User: My target is the large ribosomal subunit protein uL23 from Rickettsia rickettsii: MSAYKYYDLIRKPIITEKTTTLSEQNKYAFYVDKFAEKLTLKKAIEEIFKVKVKKVNILNVKGKKKRFKGIIGTQINRKKAIVTLEKDHNIDFAGGIK

The starting design is an antibody Fv: VH: QVQLQESGPGLVKPSETLSLTCTVSGFSISDYIWHWVRQAPGKGLEWLGVIYSSGEIDYNTPFTSRLTISVDTSKNQFSLKLSSVTAADTAVYYCARSEDGYFEHWGQGTLVTVSS VL: EIVLTQSPDFQSVTPKEKVTITCRASQSVFKIFHWYQQKPDQSPKLLIKHVDELESGIPSRFSGSGSGTDFTLTINSLEAEDAATYYCQQSLFSLATFGQGTKLEIK

Computed backbone of the complex, before any changes:
Amino acid sequence: MSAYKYYDLIRKPIITEKTTTLSEQNKYAFYVDKFAEKLTLKKAIEEIFKVKVKKVNILNVKGKKKRFKGIIGTQINRKKAIVTLEKDHNIDFAGGIK
Amino acid sequence: QVQLQESGPGLVKPSETLSLTCTVSGFSISDYIWHWVRQAPGKGLEWLGVIYSSGEIDYNTPFTSRLTISVDTSKNQFSLKLSSVTAADTAVYYCARSEDGYFEHWGQGTLVTVSS
Amino acid sequence: EIVLTQSPDFQSVTPKEKVTITCRASQSVFKIFHWYQQKPDQSPKLLIKHVDELESGIPSRFSGSGSGTDFTLTINSLEAEDAATYYCQQSLFSLATFGQGTKLEIK
């Protein structure tokens, strides 16, 4: 019905050494829409990945200033979410498949 | 009635900057998600980047160093600048609107040729 | 990057025949997968969204199926106006990618 309205909220998985460790704890990190809220993110994750979400933690991440040929640009000023799944649920990303 | 119209120079010299504008009518640009997509002659579609209704911008990885997308809400327009162009950047350039990741409205496209 | 690979690249087809075009994703895109038709000198036209949802105004002879990594577009009785190039597209995690295209011609 309106499940597909959530597809624009989840922007990118955050895959680093730190976040890979989180997946062992059933936690997954994402960059999300700047105006996203916990309830809508929970519903979006559940609908897109067909999993059950235990909780969502939201963090506001200031963009780093970056220098490109003498010009300073702001890169990432995005909202980050850490999603904890219920027991026996997981999300398999391309990185997990190698 | 929603309309997207690309405009800009059809000929650009190598090493210069390709600059295009998409004019949107029928909708407020700040309420939707907008994209640039291109297609080299006889080739497939290549997604370039997006500007979200939040004002956030993402670029396709190969273009992050050369591509700038911007928006002018007062003119209901969004724009593309691609620096340091070569013949490989010759293409039809489309602006498009998306909803839930699919492109339901496209401009008619404008051919930009990169040639000396 | 999620790569979409279509098959076949080209097909010459007789009217009234059933046509099947496949698209394989390099990783699961779940159901965030779409099909487009493009005729010469025209903009792409959305046919099917989210795997199997027919866009308004698209003839019912078009259908889509699949999930995860393997997707199929079916034209169930080809008509002359269906001669075009067809593209698959995914948009998992904001970044769109397209398949290389499948060109259909009428014999």
């Amino acid at each position: 019905m309106s499940a597909y309205k959530y597809y624009d909220l989840i922007r990118k998985p955050i895959i680093t050494e730190k976040t890979t460790t989180l997946s062992e704890q059933n936690k997954y990190a994402f960059y999300v829409d700047k105006f996203a809220e916990k309830l809508t993110l929970k519903k979006a994750i559940e609908e897109i990945f067909k999993v059950k979400v235990k909780k969502v933690n939201i963090l506001n991440v200031k963009g780093k200033k970056k220098r490109f040929k003498g010009i300073i640009g702001t890169q990432i000023n995005r909202k980050k979410a850490i999603v904890t799944l219920e027991k026996d649920h997981n999300i398999d990303f391309a990185g997990g498949i190698k | 009635q929603v309309q997207l119209q690309e405009s800009g120079p059809g000929l650009v010299k190598p090493s210069e900057t390709l600059s295009l504008t998409c004019t949107v009518s029928g909708f407020s640009i700040s309420d939707y998600i907008w994209h640039w997509v291109r297609q080299a002659p006889g080739k497939g579609l290549e997604w370039l980047g997006v500007i979200y209704s939040s004002g956030e911008i993402d670029y396709n990885t190969p273009f992050t160093s050369r591509l700038t997308i911007s928006v002018d809400t007062s003119k209901n327009q969004f724009s593309l600048k691609l620096s340091s162009v070569t013949a490989a950047d010759t293409a039809v350039y489309y602006c498009a609107r998306s909803e839930d990741g699919y492109f339901e409205h496209w401009g008619q496209g404008t051919l930009v040729t990169v040639s000396s | 990057e999620i790569v979409l690979t279509q098959s076949p690249d080209f097909q010459s087809v007789t009217p009234k025949e059933k046509v099947t075009i496949t698209c394989r994703a390099s990783q699961s895109v779940f159901k965030i997968f779409h099909w487009y038709q493009q005729k010469p000198d025209q903009s792409p036209k959305l046919l099917i969204k989210h795997v199997d949802e027919l866009e308004s105004g698209i003839p019912s002879r078009f259908s889509g199926s699949g999930s995860g990594t393997d997707f199929t577009l079916t034209i169930n009785s080809l008509e002359a106006e269906d001669a075009a190039t067809y593209y698959c597209q995914q948009s998992l995690f904001s970044l769109a990618t397209f398949g290389q295209g499948t060109k259909l011609e009428i014999k």

How does it sit on the target?

Reply: Light F93 in CDR-L3 nestles among target I10, R11, K12, P13, F30, F49 and F93. In CDR-H2, heavy E56 and D58 form salt bridges with target R11 and R78, respectively. Heavy D100 in CDR-H3 lies along target Y4, K5 and Y7, near the similarly charged D8. Numbering is sequential along each chain.

All structures and outcomes here are computed, with none confirmed by experiment.

User: Is the heavy I57D variant predicted to bind worse than the start?

Reply: No, they're comparable. This CDR-H2 position only trades a faint contact with target R78 for one with I76. The start remains the current lead.

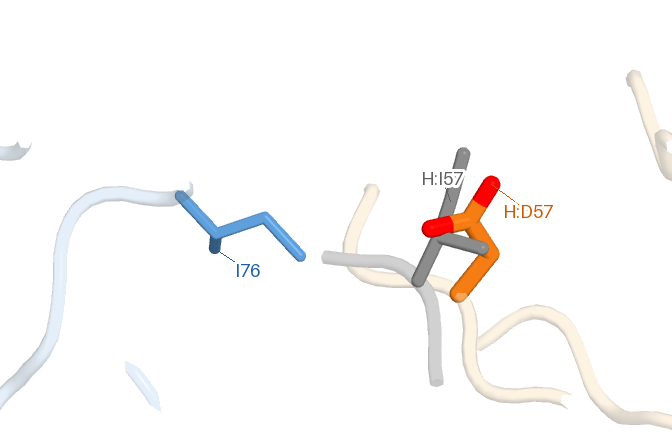
Heavy I57D is shown near target I76, with the old side chain gray, the new one orange and the target blue. Dashes in these pictures mark polar contacts in a single prediction; only those that persist from model to model count as bonds in the text.

User: Does light Q27L improve or worsen predicted binding?

Reply: Neither; it looks neutral. The CDR-L1 glutamine grazes target F93, A94 and G95, while leucine rests against A94 without evident benefit.

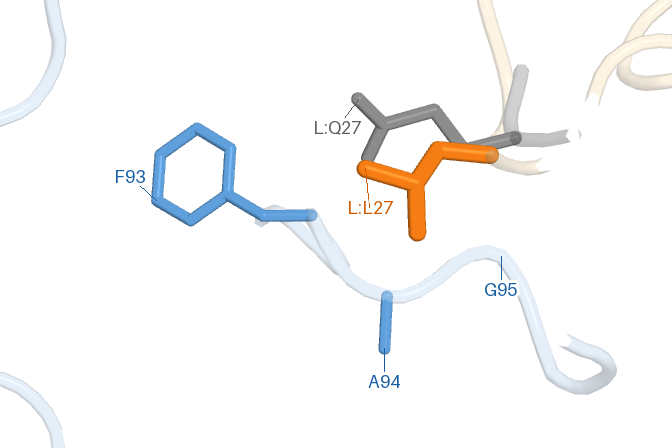
Light Q27L is shown with target F93, A94 and G95.

User: Does light S94Q show enhanced predicted affinity over the current lead?

Reply: No, comparable. This CDR-L3 residue exchanges a hydrogen bond to the target R11 backbone for bonds to D8 and the Y7 backbone. The binder moves, and the trade appears even.

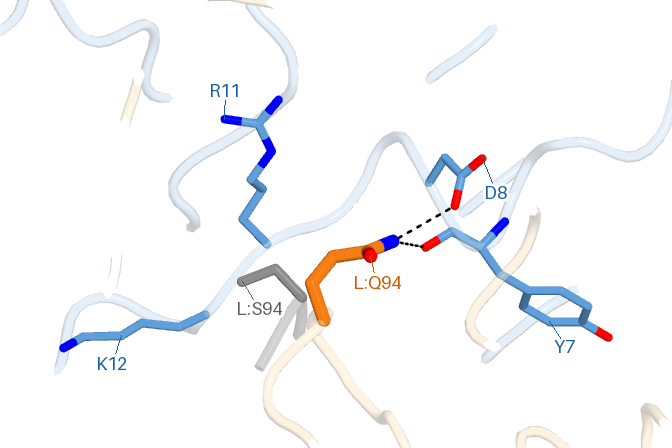
Light S94Q is shown with target Y7, D8, R11 and K12.

User: Is heavy I57T expected to bind worse than the current lead?

Reply: No, about the same. The binder repositions and the marginal contact with target R78 disappears, again suggesting that this isoleucine contributes little.

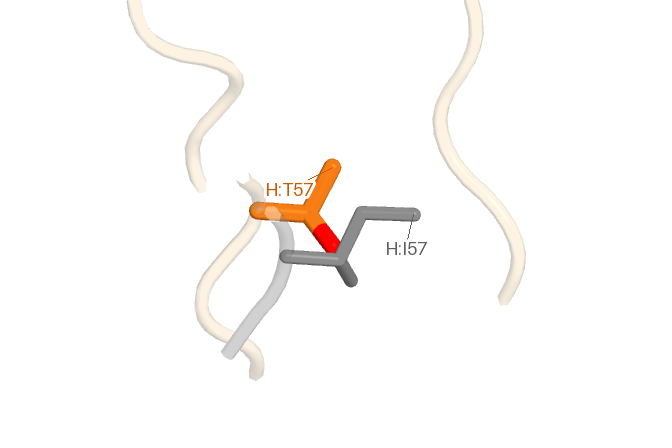
Heavy I57T is shown with no target residue close enough to draw.

User: Do light I32V and F93K together improve or worsen binding?

Reply: They worsen it greatly in the prediction. Light I32 in CDR-L1 normally touches target Y7, and light F93 fills a largely hydrophobic patch. The variant cannot be placed reliably, so its contacts are unknown. Lysine's charge plausibly suits that patch poorly, but neither substitution is isolated.

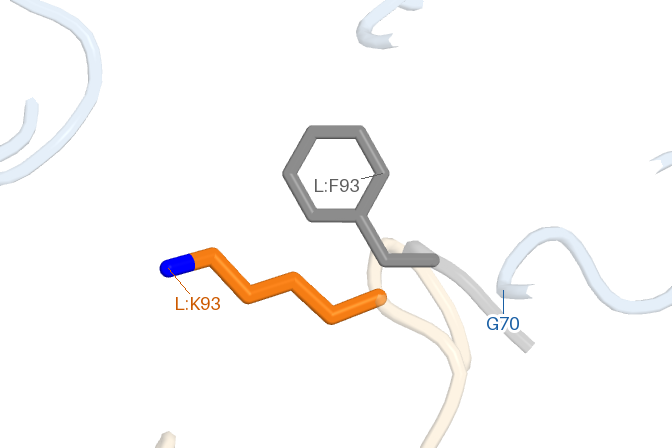
Light F93K is shown with target G70, the old binder overlaid on the new pose.

User: Does heavy D100Y with light S94E enhance affinity?

Reply: No, predicted affinity is diminished. Tyrosine keeps contact with target Y4 and K5 but loses Y7 and the hydrogen bond to the K5 backbone. Light E94 gives up serine's bond to the target R11 backbone and brings negative charge near D8. Either substitution could be responsible.

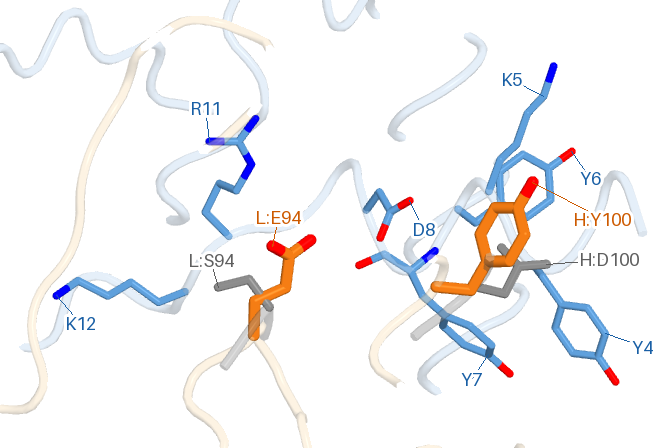
Heavy D100Y and light S94E are shown with target Y4 through D8, R11 and K12.

User: Is light Q27Y predicted to bind worse than the current lead?

Reply: No, they're comparable. Tyrosine firms up a glancing contact with target A94, as leucine does, while hydrogen bonds elsewhere are both gained and lost.

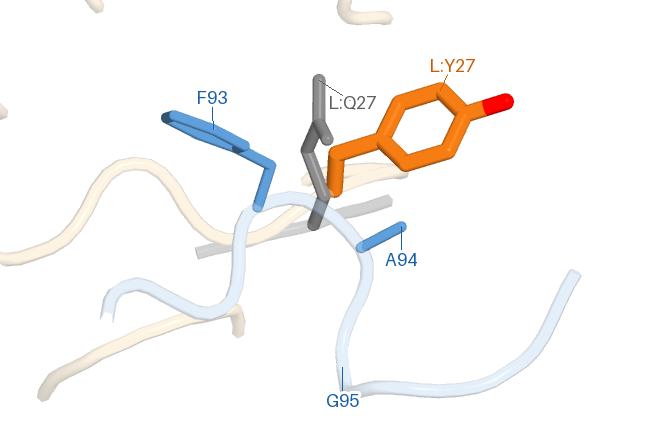
Light Q27Y is shown with target F93, A94 and G95.

User: Can you tell me whether heavy D58E improves or worsens binding?

Reply: Neither; the prediction is neutral. The longer acid loses the salt bridge and only skims target R78. New heavy-chain contacts with target M1 and Y4 may compensate.

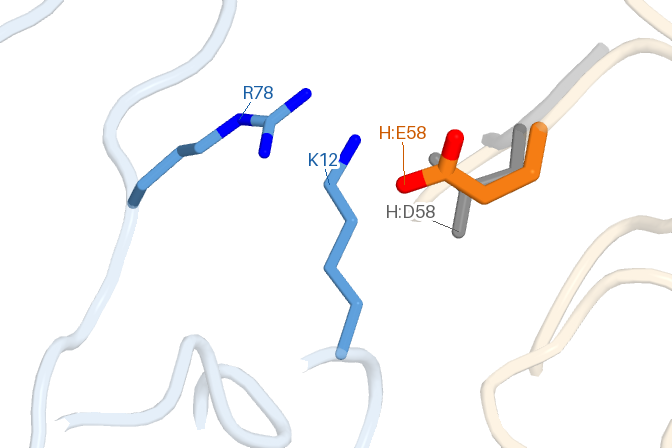
Heavy D58E is shown with target K12 and R78.

User: Does heavy D100N with light K31R show enhanced affinity?

Reply: Yes, predicted affinity is enhanced, and this becomes the current lead. As the binder resettles, asparagine hydrogen-bonds to the backbone of target Y4, Y6 and Y7, where aspartate bonds to that of K5. It also removes a negative charge beside target D8, plausibly easing repulsion. In CDR-L1, light R31 just reaches target K50, whereas lysine has no stable contact. The substitutions' effects aren't separated here.

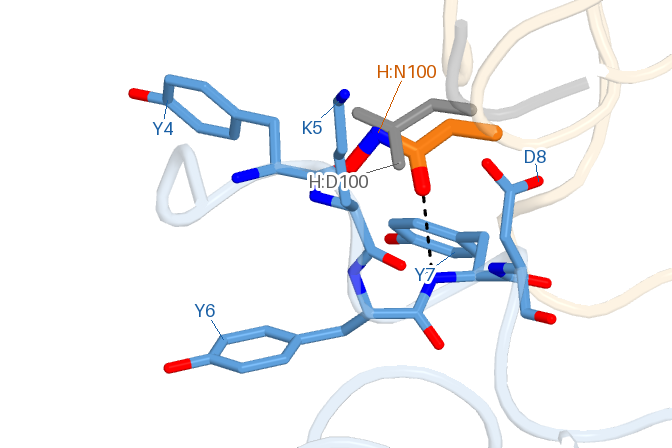
Heavy D100N is shown with target Y4 through D8.

User: Is heavy I33E with heavy E56Y worse at binding than the current lead?

Reply: Yes, it's predicted to be worse. In CDR-H1, an isoleucine resting against target D8 becomes an acid that pairs with R11 but may repel D8. Heavy Y56 gains contacts with target D33, K34, I76 and N77, but forfeits the salt bridges to R11 and R78 that glutamate makes in the current lead. Poorer charge matching at either site could explain the result.

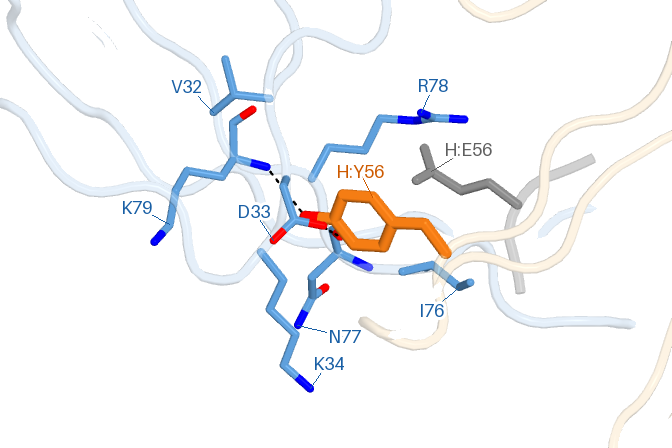
Heavy E56Y is shown with target V32 through K34 and I76 through K79.

User: Does heavy N100D with light F93N improve or worsen binding?

Reply: It sharply worsens predicted binding, leaving no trustworthy placement. The pair removes the amide that bonds to the target backbone and the ring lying against target K12, P13 and F93. Since the start docks with heavy D100, losing the ring is the likelier main cause.

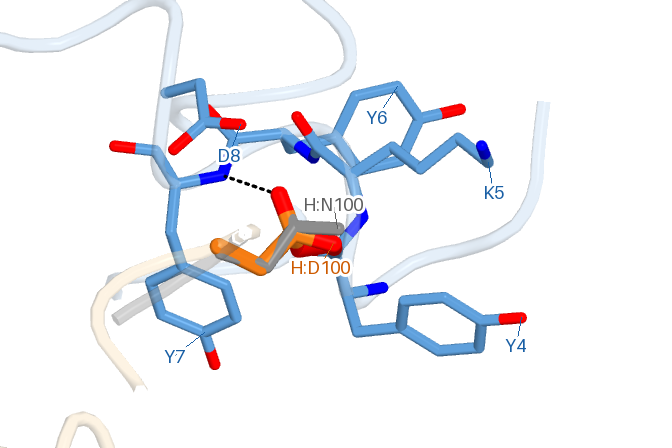
Heavy N100D is shown with target Y4 through D8.

User: Does light Q27Y enhance affinity when made on the current lead?

Reply: No, predicted affinity is comparable. Faint contacts with target F93 and G96 give way to packing against A94, again without a clear gain.

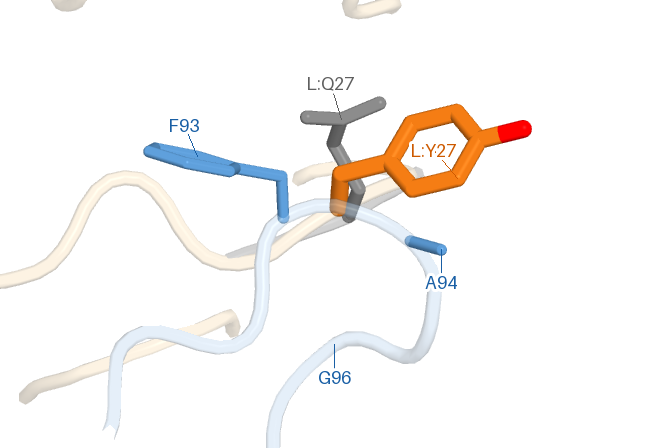
Light Q27Y is shown with target F93, A94 and G96, the old binder overlaid on the new pose.

User: Is heavy D58E with heavy E99Q expected to bind worse?

Reply: No, they're comparable. Heavy position 58 stays peripheral, brushing target R11 and R78 instead of K12. In CDR-H3, heavy Q99 touches target K5 as glutamate does, suggesting that the charge is dispensable.

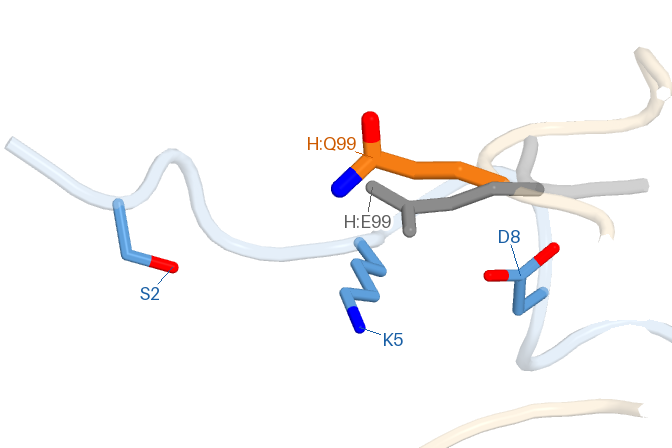
Heavy E99Q is shown with target S2, K5 and D8.

User: Does heavy N100D with light F30Y improve or worsen predicted binding?

Reply: Neither; it looks neutral. Aspartate restores the negative charge near target D8 and bonds to the K5 backbone instead of Y4, Y6 and Y7. In CDR-L1, either ring meets target F49. The reversal may cost little, or tyrosine may offset it.

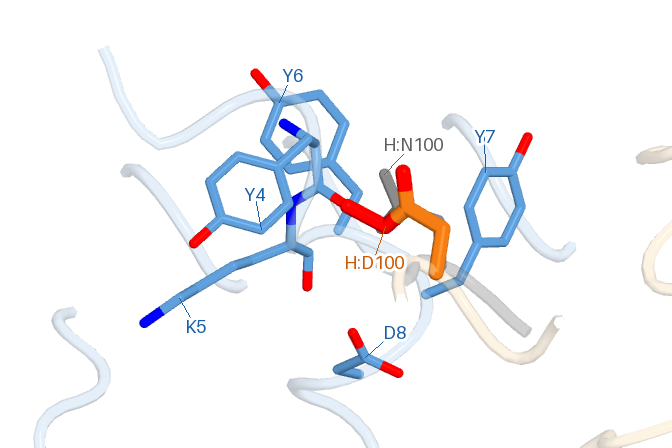
Heavy N100D is shown beside target Y4, K5, Y6, Y7 and D8.

User: Do light I32W and S94Q enhance affinity over the current lead?

Reply: No, computed affinity is comparable. Tryptophan extends isoleucine's contact with target Y7 to I48 and F49. Glutamine replaces weak contacts at target I10 and R11 with hydrogen bonds to the Y7 and I10 backbone. The contacts don't explain why this brings no gain.

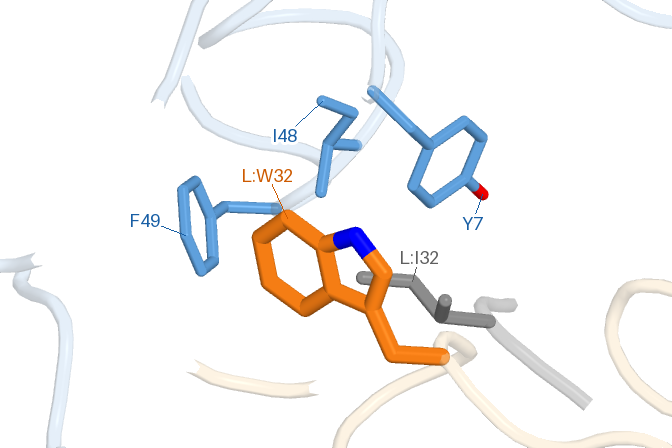
Light I32W is shown with target Y7, I48 and F49.

User: Is light F30I predicted to bind worse?

Reply: No, about the same. Isoleucine preserves the contact with target F49, so this hydrophobic contact apparently needs no aromatic ring.

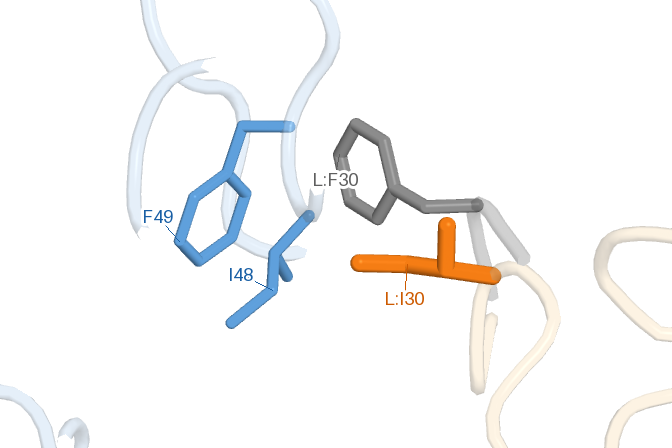
Light F30I is shown with target I48 and F49.

User: Does heavy S98R with light V51A improve or worsen binding?

Reply: It improves predicted binding, and both substitutions join the current lead. In CDR-H3, a serine with no lasting contact becomes an arginine forming a salt bridge with target D8. The binder adjusts, with the heavy G101 backbone also bonding to target D8 and light L92 meeting target F49. Light position 51 in CDR-L2 has no persistent target contact either way. The salt bridge is the likelier explanation, though alanine could act indirectly.

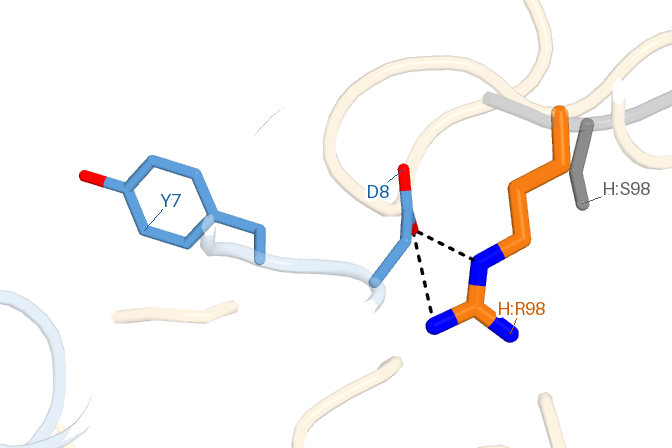
Heavy S98R is shown with target Y7 and D8.

User: Does heavy G55W with light F93I show enhanced affinity?

Reply: No, it's predicted to be comparable. Isoleucine loses the ring's contacts across the patch around target P13, F30 and F49. Meanwhile the binder moves, and tryptophan in CDR-H2 lies against target K65 and R67, which glycine doesn't engage. That gain may balance the loss.

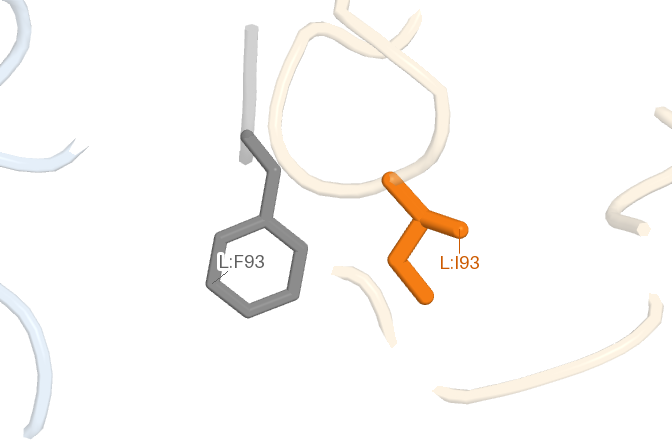
Light F93I is shown with the old binder overlaid on the new pose and no target residue near enough to draw.

User: Is light F30Y alone worse at binding than the current lead?

Reply: No, it's predicted to be slightly better, and it is kept. The ring stays against target F49, while the added hydroxyl hydrogen-bonds to the target D92 backbone, plausibly explaining the small gain.

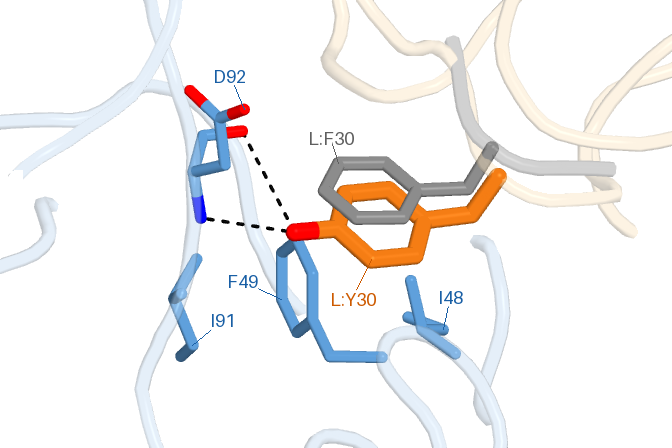
Light F30Y is shown with target I48, F49, I91 and D92.

User: Which design comes out best overall?

Reply: The one carrying heavy S98R and D100N with light F30Y, K31R and V51A: VH: QVQLQESGPGLVKPSETLSLTCTVSGFSISDYIWHWVRQAPGKGLEWLGVIYSSGEIDYNTPFTSRLTISVDTSKNQFSLKLSSVTAADTAVYYCARRENGYFEHWGQGTLVTVSS VL: EIVLTQSPDFQSVTPKEKVTITCRASQSVYRIFHWYQQKPDQSPKLLIKHADELESGIPSRFSGSGSGTDFTLTINSLEAEDAATYYCQQSLFSLATFGQGTKLEIK

It is predicted to bind far better than the start, with moderate confidence in the modelled interface.

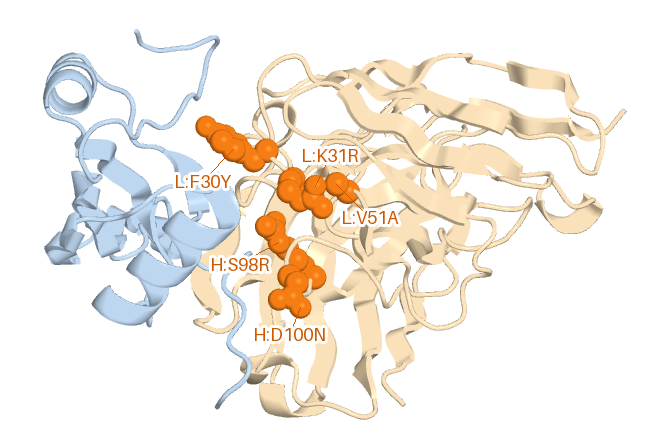
The final complex is shown with the target pale blue, the binder pale orange and side chains that differ from the start as orange spheres.

User: What does this target want from a binder?

Reply: The predictions favor matching charges around target D8 and R11. Target D8 is met by a positive heavy R98, a nonpolar heavy I33, and backbone hydrogen bonds from heavy G101 and the neutral heavy N100. Target R11 is held by an acidic heavy E56, an aromatic heavy Y52 and hydrogen bonds from light S94. Heavy R98 and N100 each arrive with another substitution, so their individual value is inferred.

They also favor hydrophobic coverage from the light chain. Light F93 fills the patch around target P13, F30 and F49, light L92 and Y30 flank target F49, and light I32 covers target Y7 and I48. Tyrosine at light position 30 has a slight edge over phenylalanine.

Avoid lysine or asparagine at light position 93, acids near target D8 at light 94 or heavy 33, and tyrosine at heavy 56 or 100, bearing in mind that each warning comes from a paired substitution. Isoleucine at light 93 is tolerated alongside heavy W55, so the ring is not always essential. The substitutions tried at light 27 and heavy 57 and 58 offer little predicted benefit.